# Tuning a nanobody against a DUF6894 protein

A glutamate on a loop of the target sat against the starting nanobody's CDR2, hydrogen-bonded through both backbone and side chain. The target was a DUF6894 domain-containing protein from Alphaproteobacteria, and the site also took in nearby strand and helix residues.

Target sequence: MAYTLMPLFFFNVFNDAVTMDDEGAELVDAQAARAHAVKNARSLAAECVLHGYFIASNRIEIEDENRVVVDTVRFDEAVDLRP

Starting nanobody: EVQLVESGGGLVQPGGSLRLSCAASGFTSDFHSMAWFRQAPGKEREGVSGIGSSGRRTYYADSVKGRFTISSDNAKNTVYLQMNSLRPEDTAVYYCARAVGYARNILDEEEYDYWGKGTLVTVSS

The predicted pose of the binder on its target:
């Protein structure tokens, strides 16, 4: 029962390089996977800001366990940019 | 304020064991890599062992394979290095390091953004 409710998702980071996630995370559904990606995009963006930059088109691609892209979170989607 | 604090170093006889700990605090990202590096007197710092954020991927320098084991306890934000069958050439200051995001080359020190102050391990008769 519980095994079928914790699918595996992979979070590939596209910033100044492409870093493929080969560990993945077990999350209850794709909505949880998106929340996980948003949290981590914000953390990565904060590190960029410490170095004086922010690249809005950086993104995290979310793949399911079959390596099919099911969602994408851009850093300018994760971080609310205000004038 | 992020912080990495190593502990567990000391003096041990050849063939002995030590367990190093690295406690991380202040980090908010679940995406990370952690590694142990060491620097012996008069030598360049070298990668020893690394671990991915979930603890499922582990890496070892050839010189320590089979003798050292890296592990993590994510609930405690702590990474461990179990060092068995210690040799005099393992004498060094051991540093814990953390990359923001995933490290592409986990034993390359240039991948790491945050470093502890180190803990001394001396293996001597």
């Amino acid at each position: 029962m519980a095994y079928t409710l914790m699918p595996l998702f992979f979070f590939n980071v596209f910033n100044d390089a492409v870093t493929m996630d080969d560990e993945g995370a077990e999350l209850v559904d794709a909505q949880a996977a998106r929340a996980h990606a948003v949290k981590n995009a914000r953390s990565l963006a904060a590190e960029c800001v410490l170095h004086g930059y922010f690249i809005a088109s950086n993104r995290i691609e979310i793949e399911d366990e079959n390596r099919v892209v099911v969602d994408t979170v851009r850093f300018d989607e994760a971080v609310d940019l205000r004038p | 304020e992020v912080q990495l604090v190593e502990s567990g170093g000391g003096l041990v006889q050849p063939g002995g064991s030590l367990r190093l700990s690295c406690a991380a605090s202040g980090f908010t990202s679940d995406f990370h890599s952690m590694a142990w590096f060491r620097q012996a007197p008069g030598k360049e710092r070298e990668g020893v062992s690394g671990i991915g954020s979930s603890g499922r991927r582990t890496y070892y320098a050839d010189s320590v394979k089979g003798r050292f084991t890296i592990s993590s306890d994510n609930a405690k934000n702590t990474v461990y290095l179990q060092m068995n069958s210690l040799r005099p050439e393992d004498t060094a200051v051991y540093y814990c390091a953390r990359a923001v995001g995933y490290a592409r080359n986990i034993l390359d020190e240039e991948e790491y953004d945050y470093w502890g102050k180190g803990t001394l391990v001396t293996v001597s008769s």

Nothing was measured at the bench: all structures and outcomes were computed. Numbering runs sequentially along each chain, not by an antibody scheme. Each variant was built on and compared with the best so far, the working design, and headings name the nanobody's swaps.

## Tyrosine in place of Ser53

Ser53 in CDR2 made only a backbone hydrogen bond to that glutamate, the target's Glu23. Predicted affinity increased with tyrosine, giving a new working design. The ring packed against target Asp21, Glu23, Gly24 and Ala25 and hydrogen-bonded to Asp21, probably using surface that serine could not reach.

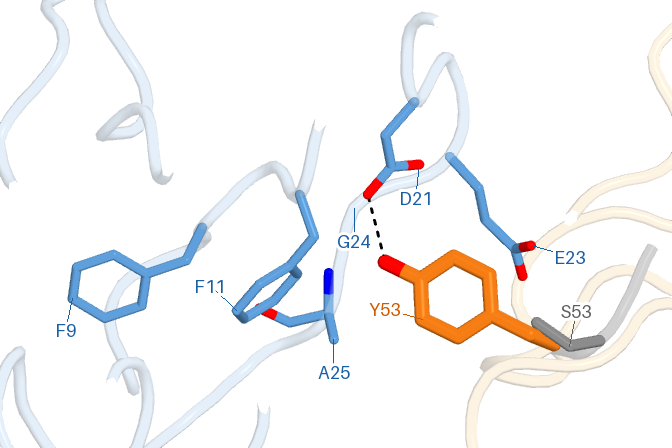
Tyrosine (orange) in place of Ser53 (gray), near target Asp21, Glu23, Gly24 and Ala25 (blue). Dashes in these pictures mark polar contacts in a single prediction; the text goes by what most predictions agree on, which may be fewer bonds.

## Lysine in place of Arg57

Arg57 in CDR2 lay against the target's Glu23 and bonded to the backbone of Asp22. Predicted affinity held steady, so arginine stayed. Lysine reproduced those contacts, suggesting that either long, positive side chain suited this acidic loop.

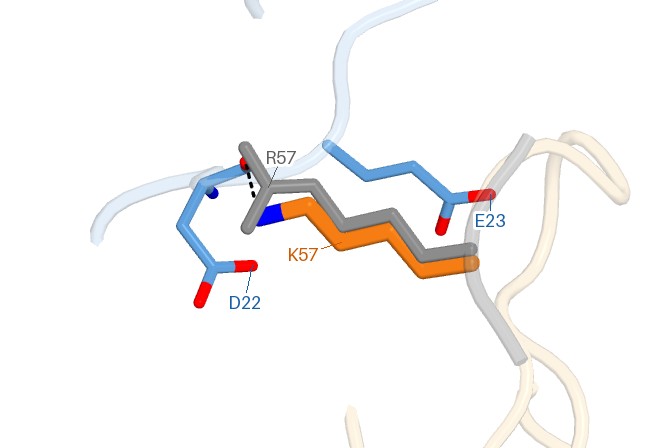
Lysine in place of Arg57, beside target Asp22 and Glu23.

## Phenylalanine in place of Tyr53

Tyr53 covered the target loop and hydrogen-bonded to its Asp21. Phenylalanine decreased predicted affinity and was dropped. No reliable pose emerged, but since only the hydroxyl was removed, its bond to Asp21 probably mattered.

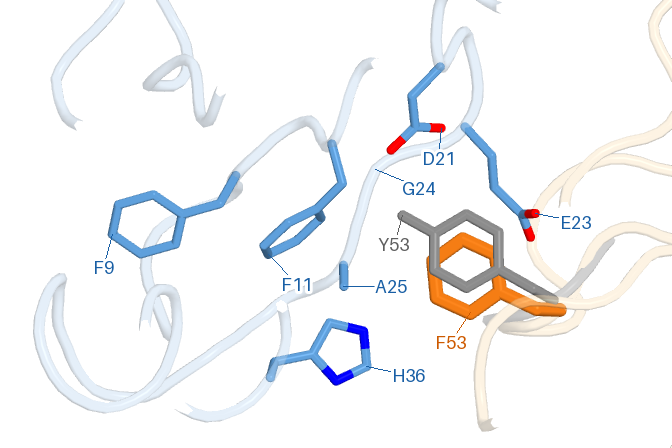
Phenylalanine in place of Tyr53, near target Asp21, Glu23 and Ala25.

## Asparagine in place of Asp30, tyrosine in place of Gly52, asparagine in place of Tyr102

Asp30 in CDR1 formed a salt bridge with target Lys39, and Gly52 in CDR2 grazed Glu23. Tyr102 in CDR3 bonded to the target's Phe11 backbone and packed against Phe11, Thr19 and Asp21. Predicted affinity decreased sharply, and the variant was discarded. With no dependable pose, the lost charge, added bulk and missing ring all remained possible causes.

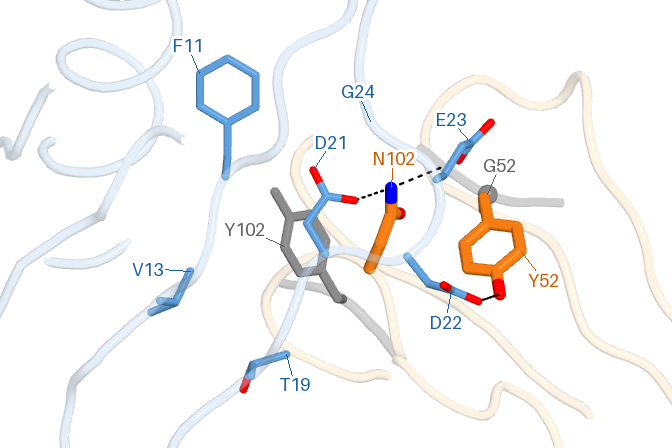
Asparagine in place of Tyr102 and tyrosine in place of Gly52, near target Phe11, Thr19, Asp21 and Glu23.

## Arginine in place of Gly52, phenylalanine in place of Tyr102

Gly52 again just brushed the target's Glu23, while Tyr102 bonded to its Phe11 backbone. The pair decreased predicted affinity and was set aside. The complex could not be placed confidently; crowding at 52 or losing the hydroxyl at 102 could each have been responsible.

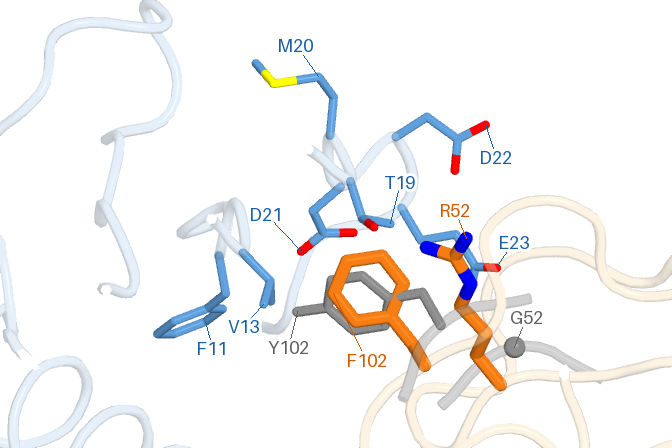
Phenylalanine in place of Tyr102 and arginine in place of Gly52, near target Phe11, Asp21 and Glu23.

## Tyrosine in place of His32

His32 in CDR1 had no consistent target contact. Predicted affinity increased, and tyrosine joined the working design. It made no steady contact either, but Tyr53 gained a bond to the target's Gly24 backbone and Val100 reached target Leu44, so the benefit may have been indirect.

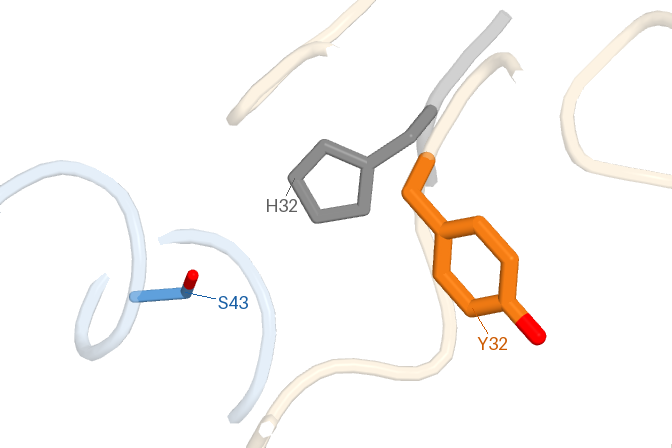
Tyrosine in place of His32, near target Ser43.

## Arginine in place of Tyr53, glutamate in place of Arg57

Tyr53 spanned the target loop, and Arg57 now formed a salt bridge with its Asp22. A large decrease in predicted affinity ruled this variant out. No trustworthy pose remained. Glutamate may have been repelled by the acidic loop, but the simultaneous loss of tyrosine prevented assigning blame.

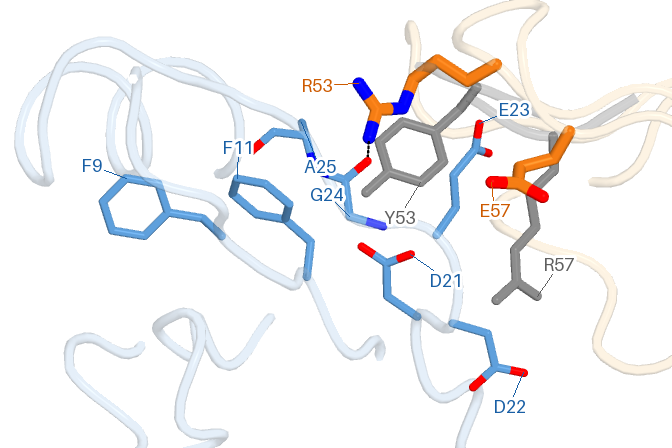
Arginine in place of Tyr53 and glutamate in place of Arg57, near target Asp21, Asp22 and Glu23.

## Phenylalanine in place of Val100, leucine in place of Gly101

In CDR3, Val100 rested on target Leu44 and Glu47, while Gly101 hardly reached Leu44. Together the swaps increased predicted affinity, and both were kept. Phe100 retained valine's partners, Leu101 packed against target Val13 and Thr19, and Tyr102 gained Met20 and regained Asp21. Burying more nonpolar surface was a likely reason, though neither swap was tested alone.

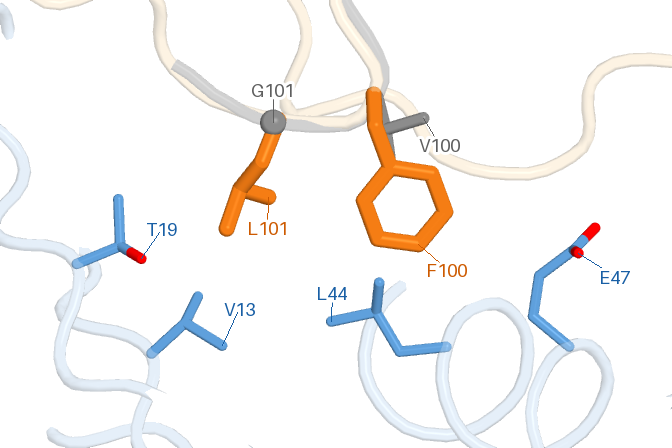
Phenylalanine in place of Val100 and leucine in place of Gly101, with the old binder overlaid on the new pose, near target Val13, Thr19, Leu44 and Glu47.

## Tryptophan in place of Phe31

Phe31 in CDR1 nestled against target Phe11, Val13, His36 and Asn40. Predicted affinity was essentially unchanged, and phenylalanine remained. Tryptophan also reached target Ala37 and Ile60 and hydrogen-bonded to His36, so there seemed to be room for a larger ring but no reward.

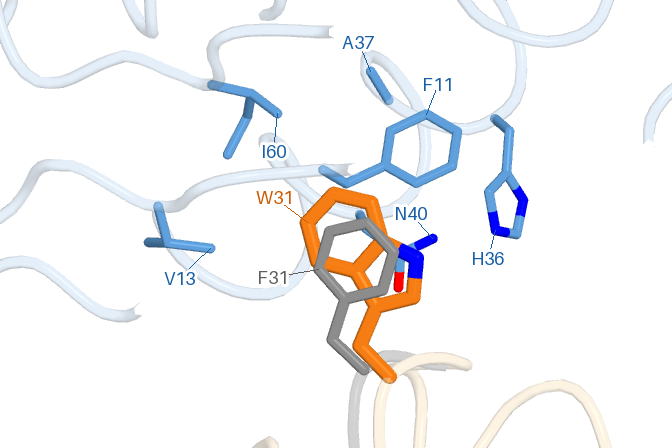
Tryptophan in place of Phe31, among target Phe11, Val13, His36, Ala37, Asn40 and Ile60.

## Arginine in place of Ser29, valine in place of Ser54

Ser29 in CDR1 hydrogen-bonded to target Asn40, and Ser54 in CDR2 to target Glu23 and the Gly24 backbone. Predicted affinity decreased, so neither swap survived. Arg29 found no lasting partner. Val54 kept the backbone bond to Glu23 but lacked serine's other hydrogen bonds, a plausible cost.

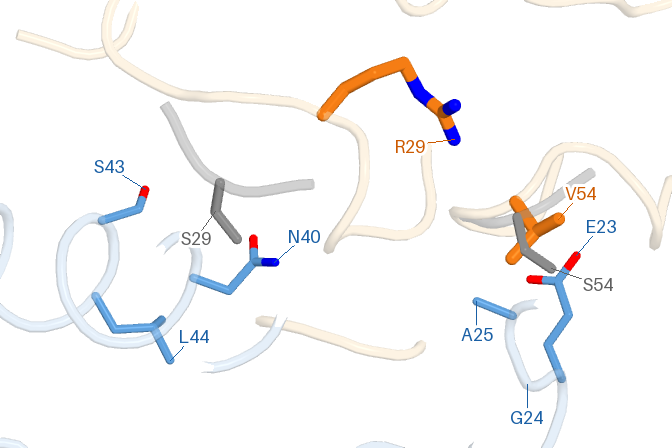
Valine in place of Ser54 and arginine in place of Ser29, near target Glu23, Gly24 and Asn40.

## Histidine in place of Thr28

Thr28 in CDR1 made a backbone hydrogen bond to target Ser43. Histidine left predicted affinity about level and was not adopted. The bond persisted, apparently needing no particular side chain.

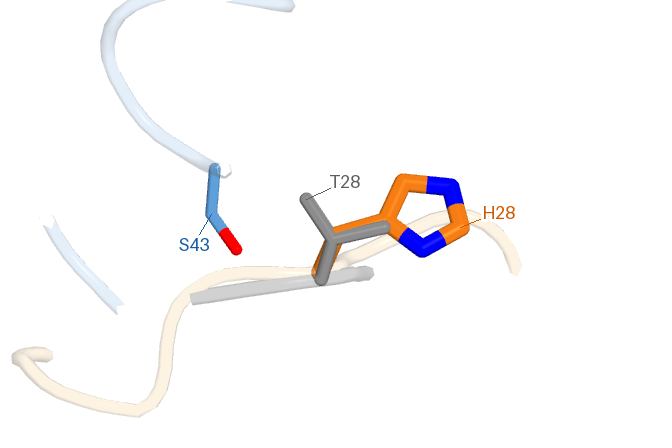
Histidine in place of Thr28, beside target Ser43.

## Isoleucine in place of Phe31, serine in place of Tyr53, leucine in place of Ile106

Phe31 lay between the target's strand and helix residues, Tyr53 covered its loop, and Ile106 in CDR3 had no steady contact. Predicted affinity decreased steeply, and the set was rejected. Ile31 touched only target Asn40, Ser53 kept just the backbone bond to Glu23, and Leu106 stayed clear. Removing both rings probably cost too much packing.

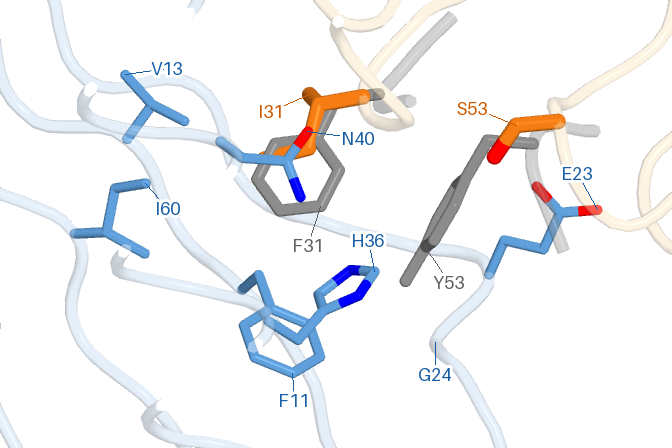
Isoleucine in place of Phe31 and serine in place of Tyr53, near target Phe11, Glu23, His36 and Asn40.

## Histidine in place of Asp30

Asp30 packed on target His36, paired with Lys39 and made a backbone bond to Asn40. Predicted affinity hardly moved, and aspartate stayed. Histidine lost only the salt bridge, which therefore seemed dispensable.

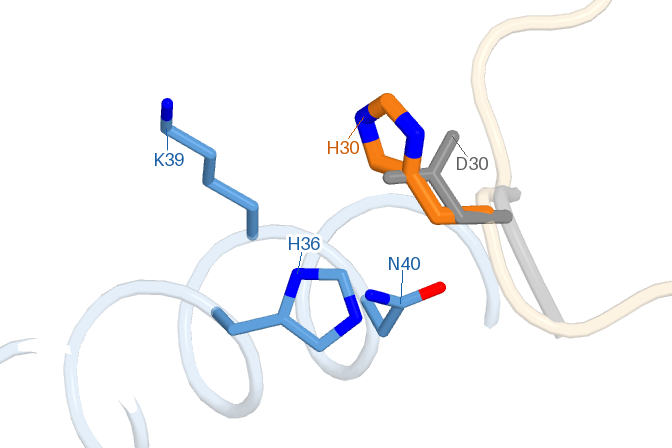
Histidine in place of Asp30, near target His36, Lys39 and Asn40.

## Glutamine in place of Arg56

Arg56 in CDR2 packed against target Leu8 and Glu23 and bonded to the Glu23 backbone. This single swap greatly decreased predicted affinity and was abandoned. Glutamine touched only target Glu26, and neighboring Ser54, Gly55 and Arg57 each lost a bond to the loop. Arginine's reach and charge probably helped hold CDR2 in position.

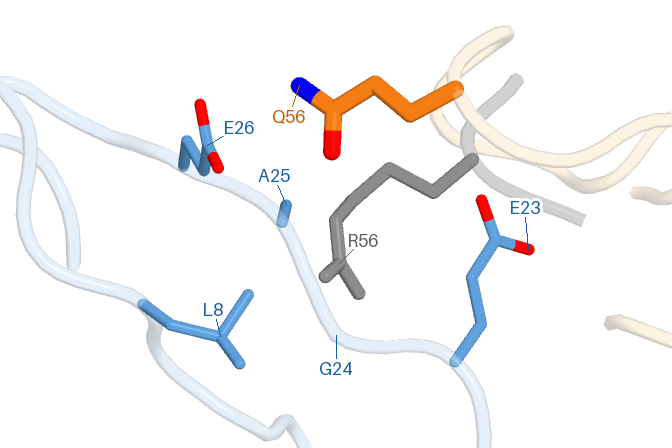
Glutamine in place of Arg56, near target Leu8, Glu23 and Glu26.

## Serine in place of Tyr53, asparagine in place of Arg57, isoleucine in place of Tyr102

Tyr53 and Arg57 contacted the target's acidic stretch, while Tyr102 bonded to its Phe11 backbone and packed on Thr19, Met20 and Asp21. The decrease in predicted affinity was large, and the working design stood. No convincing pose formed, perhaps because CDR2 and CDR3 lost contacts together.

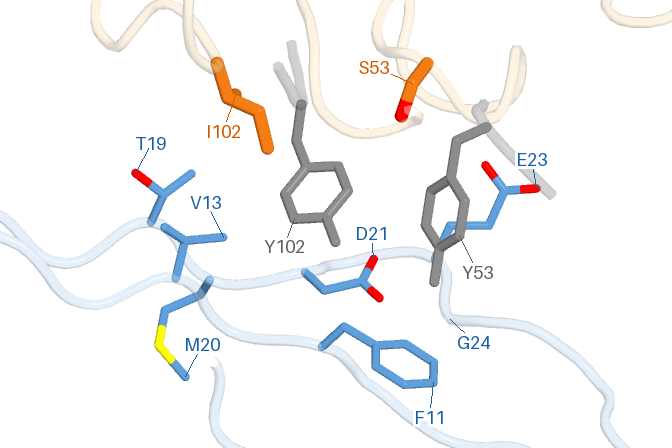
Serine in place of Tyr53 and isoleucine in place of Tyr102, near target Phe11, Thr19, Asp21 and Glu23.

## Phenylalanine in place of Ser29, leucine in place of Ile106, alanine in place of Asp113

Ser29 hydrogen-bonded to target Asn40; Ile106 and Asp113 in CDR3 had no regular partners. Predicted affinity increased, and all three were carried forward. None of the new residues steadily touched the target, but Tyr32 now met its Ser43 and Leu44, and Arg98 formed a salt bridge with its Glu47. Other contacts faded, including Phe31 with target Phe11 and Phe100 with Leu44. The loops may have resettled, though no single swap could be credited.

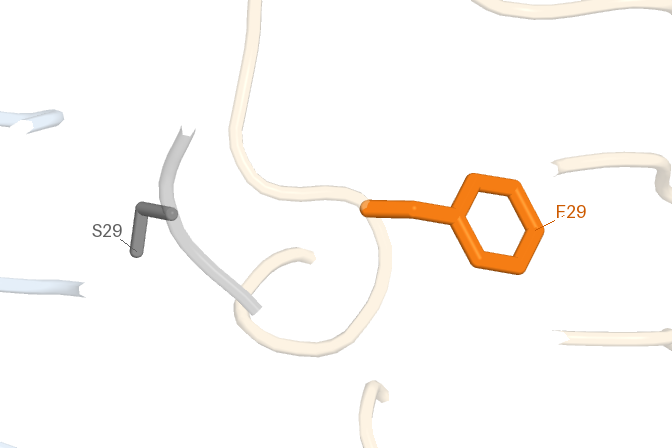
Phenylalanine in place of Ser29, with the old binder overlaid on the new pose and no target residue near enough to draw.

## Leucine in place of Ser54

Ser54 hydrogen-bonded to target Glu23 and Gly24 and packed on Ala25. With leucine, predicted affinity decreased, so serine stayed. Only the Ala25 contact remained, and Gly55 lost its bond to Glu23. As with valine, a nonpolar side chain apparently could not replace the small hydroxyl.

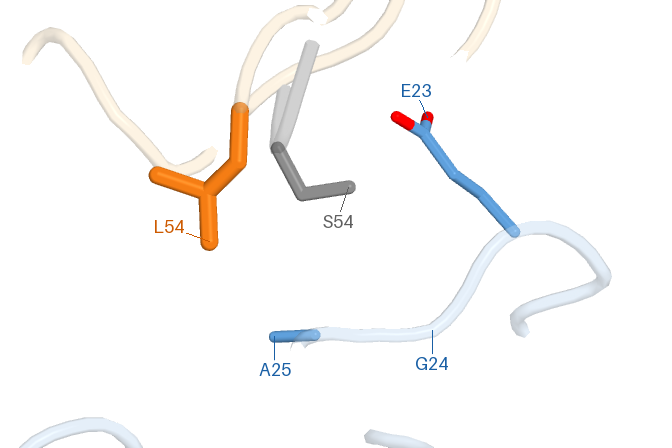
Leucine in place of Ser54, beside target Glu23, Gly24 and Ala25.

## Serine in place of Tyr53

Tyr53 still lay across the target loop, bonded to Asp21. Restoring serine alone decreased predicted affinity, and tyrosine was retained. Only the backbone bond to Glu23 survived, supporting the idea that the tyrosine side chain itself contributed.

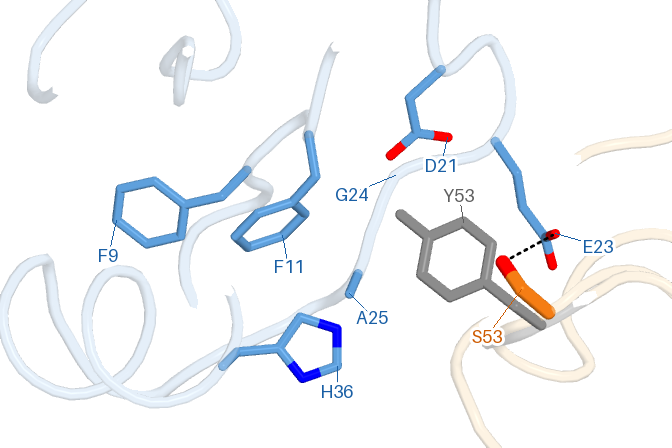
Serine in place of Tyr53, near target Asp21, Glu23, Gly24 and Ala25.

## The resulting design and what the target favored

The best design carried Phe29, Tyr32, Tyr53, Phe100, Leu101, Leu106 and Ala113. Its predicted affinity was far above the start's, with a confidently modelled interface.

Final nanobody: EVQLVESGGGLVQPGGSLRLSCAASGFTFDFYSMAWFRQAPGKEREGVSGIGYSGRRTYYADSVKGRFTISSDNAKNTVYLQMNSLRPEDTAVYYCARAFLYARNLLDEEEYAYWGKGTLVTVSS

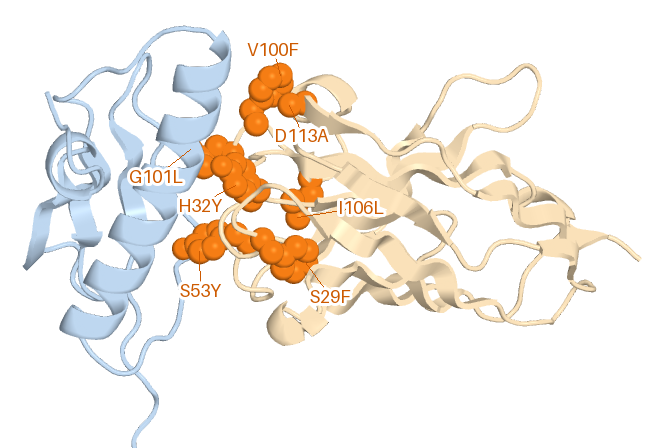
The final complex, with the target pale blue, the binder pale orange and changed side chains as orange spheres.

The predictions favored a CDR2 closely fitted to the target loop from Asp21 to Ala25: tyrosine at 53 with both ring and hydroxyl, serine at 54, arginine at 56, and arginine or lysine at 57. In CDR3 they favored larger hydrophobic residues at 100 and 101, tested as a pair, and Tyr102 against the target's Phe11 backbone, although that tyrosine was never changed alone. CDR1 benefited from Tyr32, accepted either phenylalanine or tryptophan at 31, and tolerated histidine at 28 or 30.

The predictions argued against nonpolar residues at 54, glutamine at 56, and stripping either the ring or the hydroxyl from 53. Bulk at 52 and a negative charge at 57 also looked risky, though both appeared only alongside other swaps.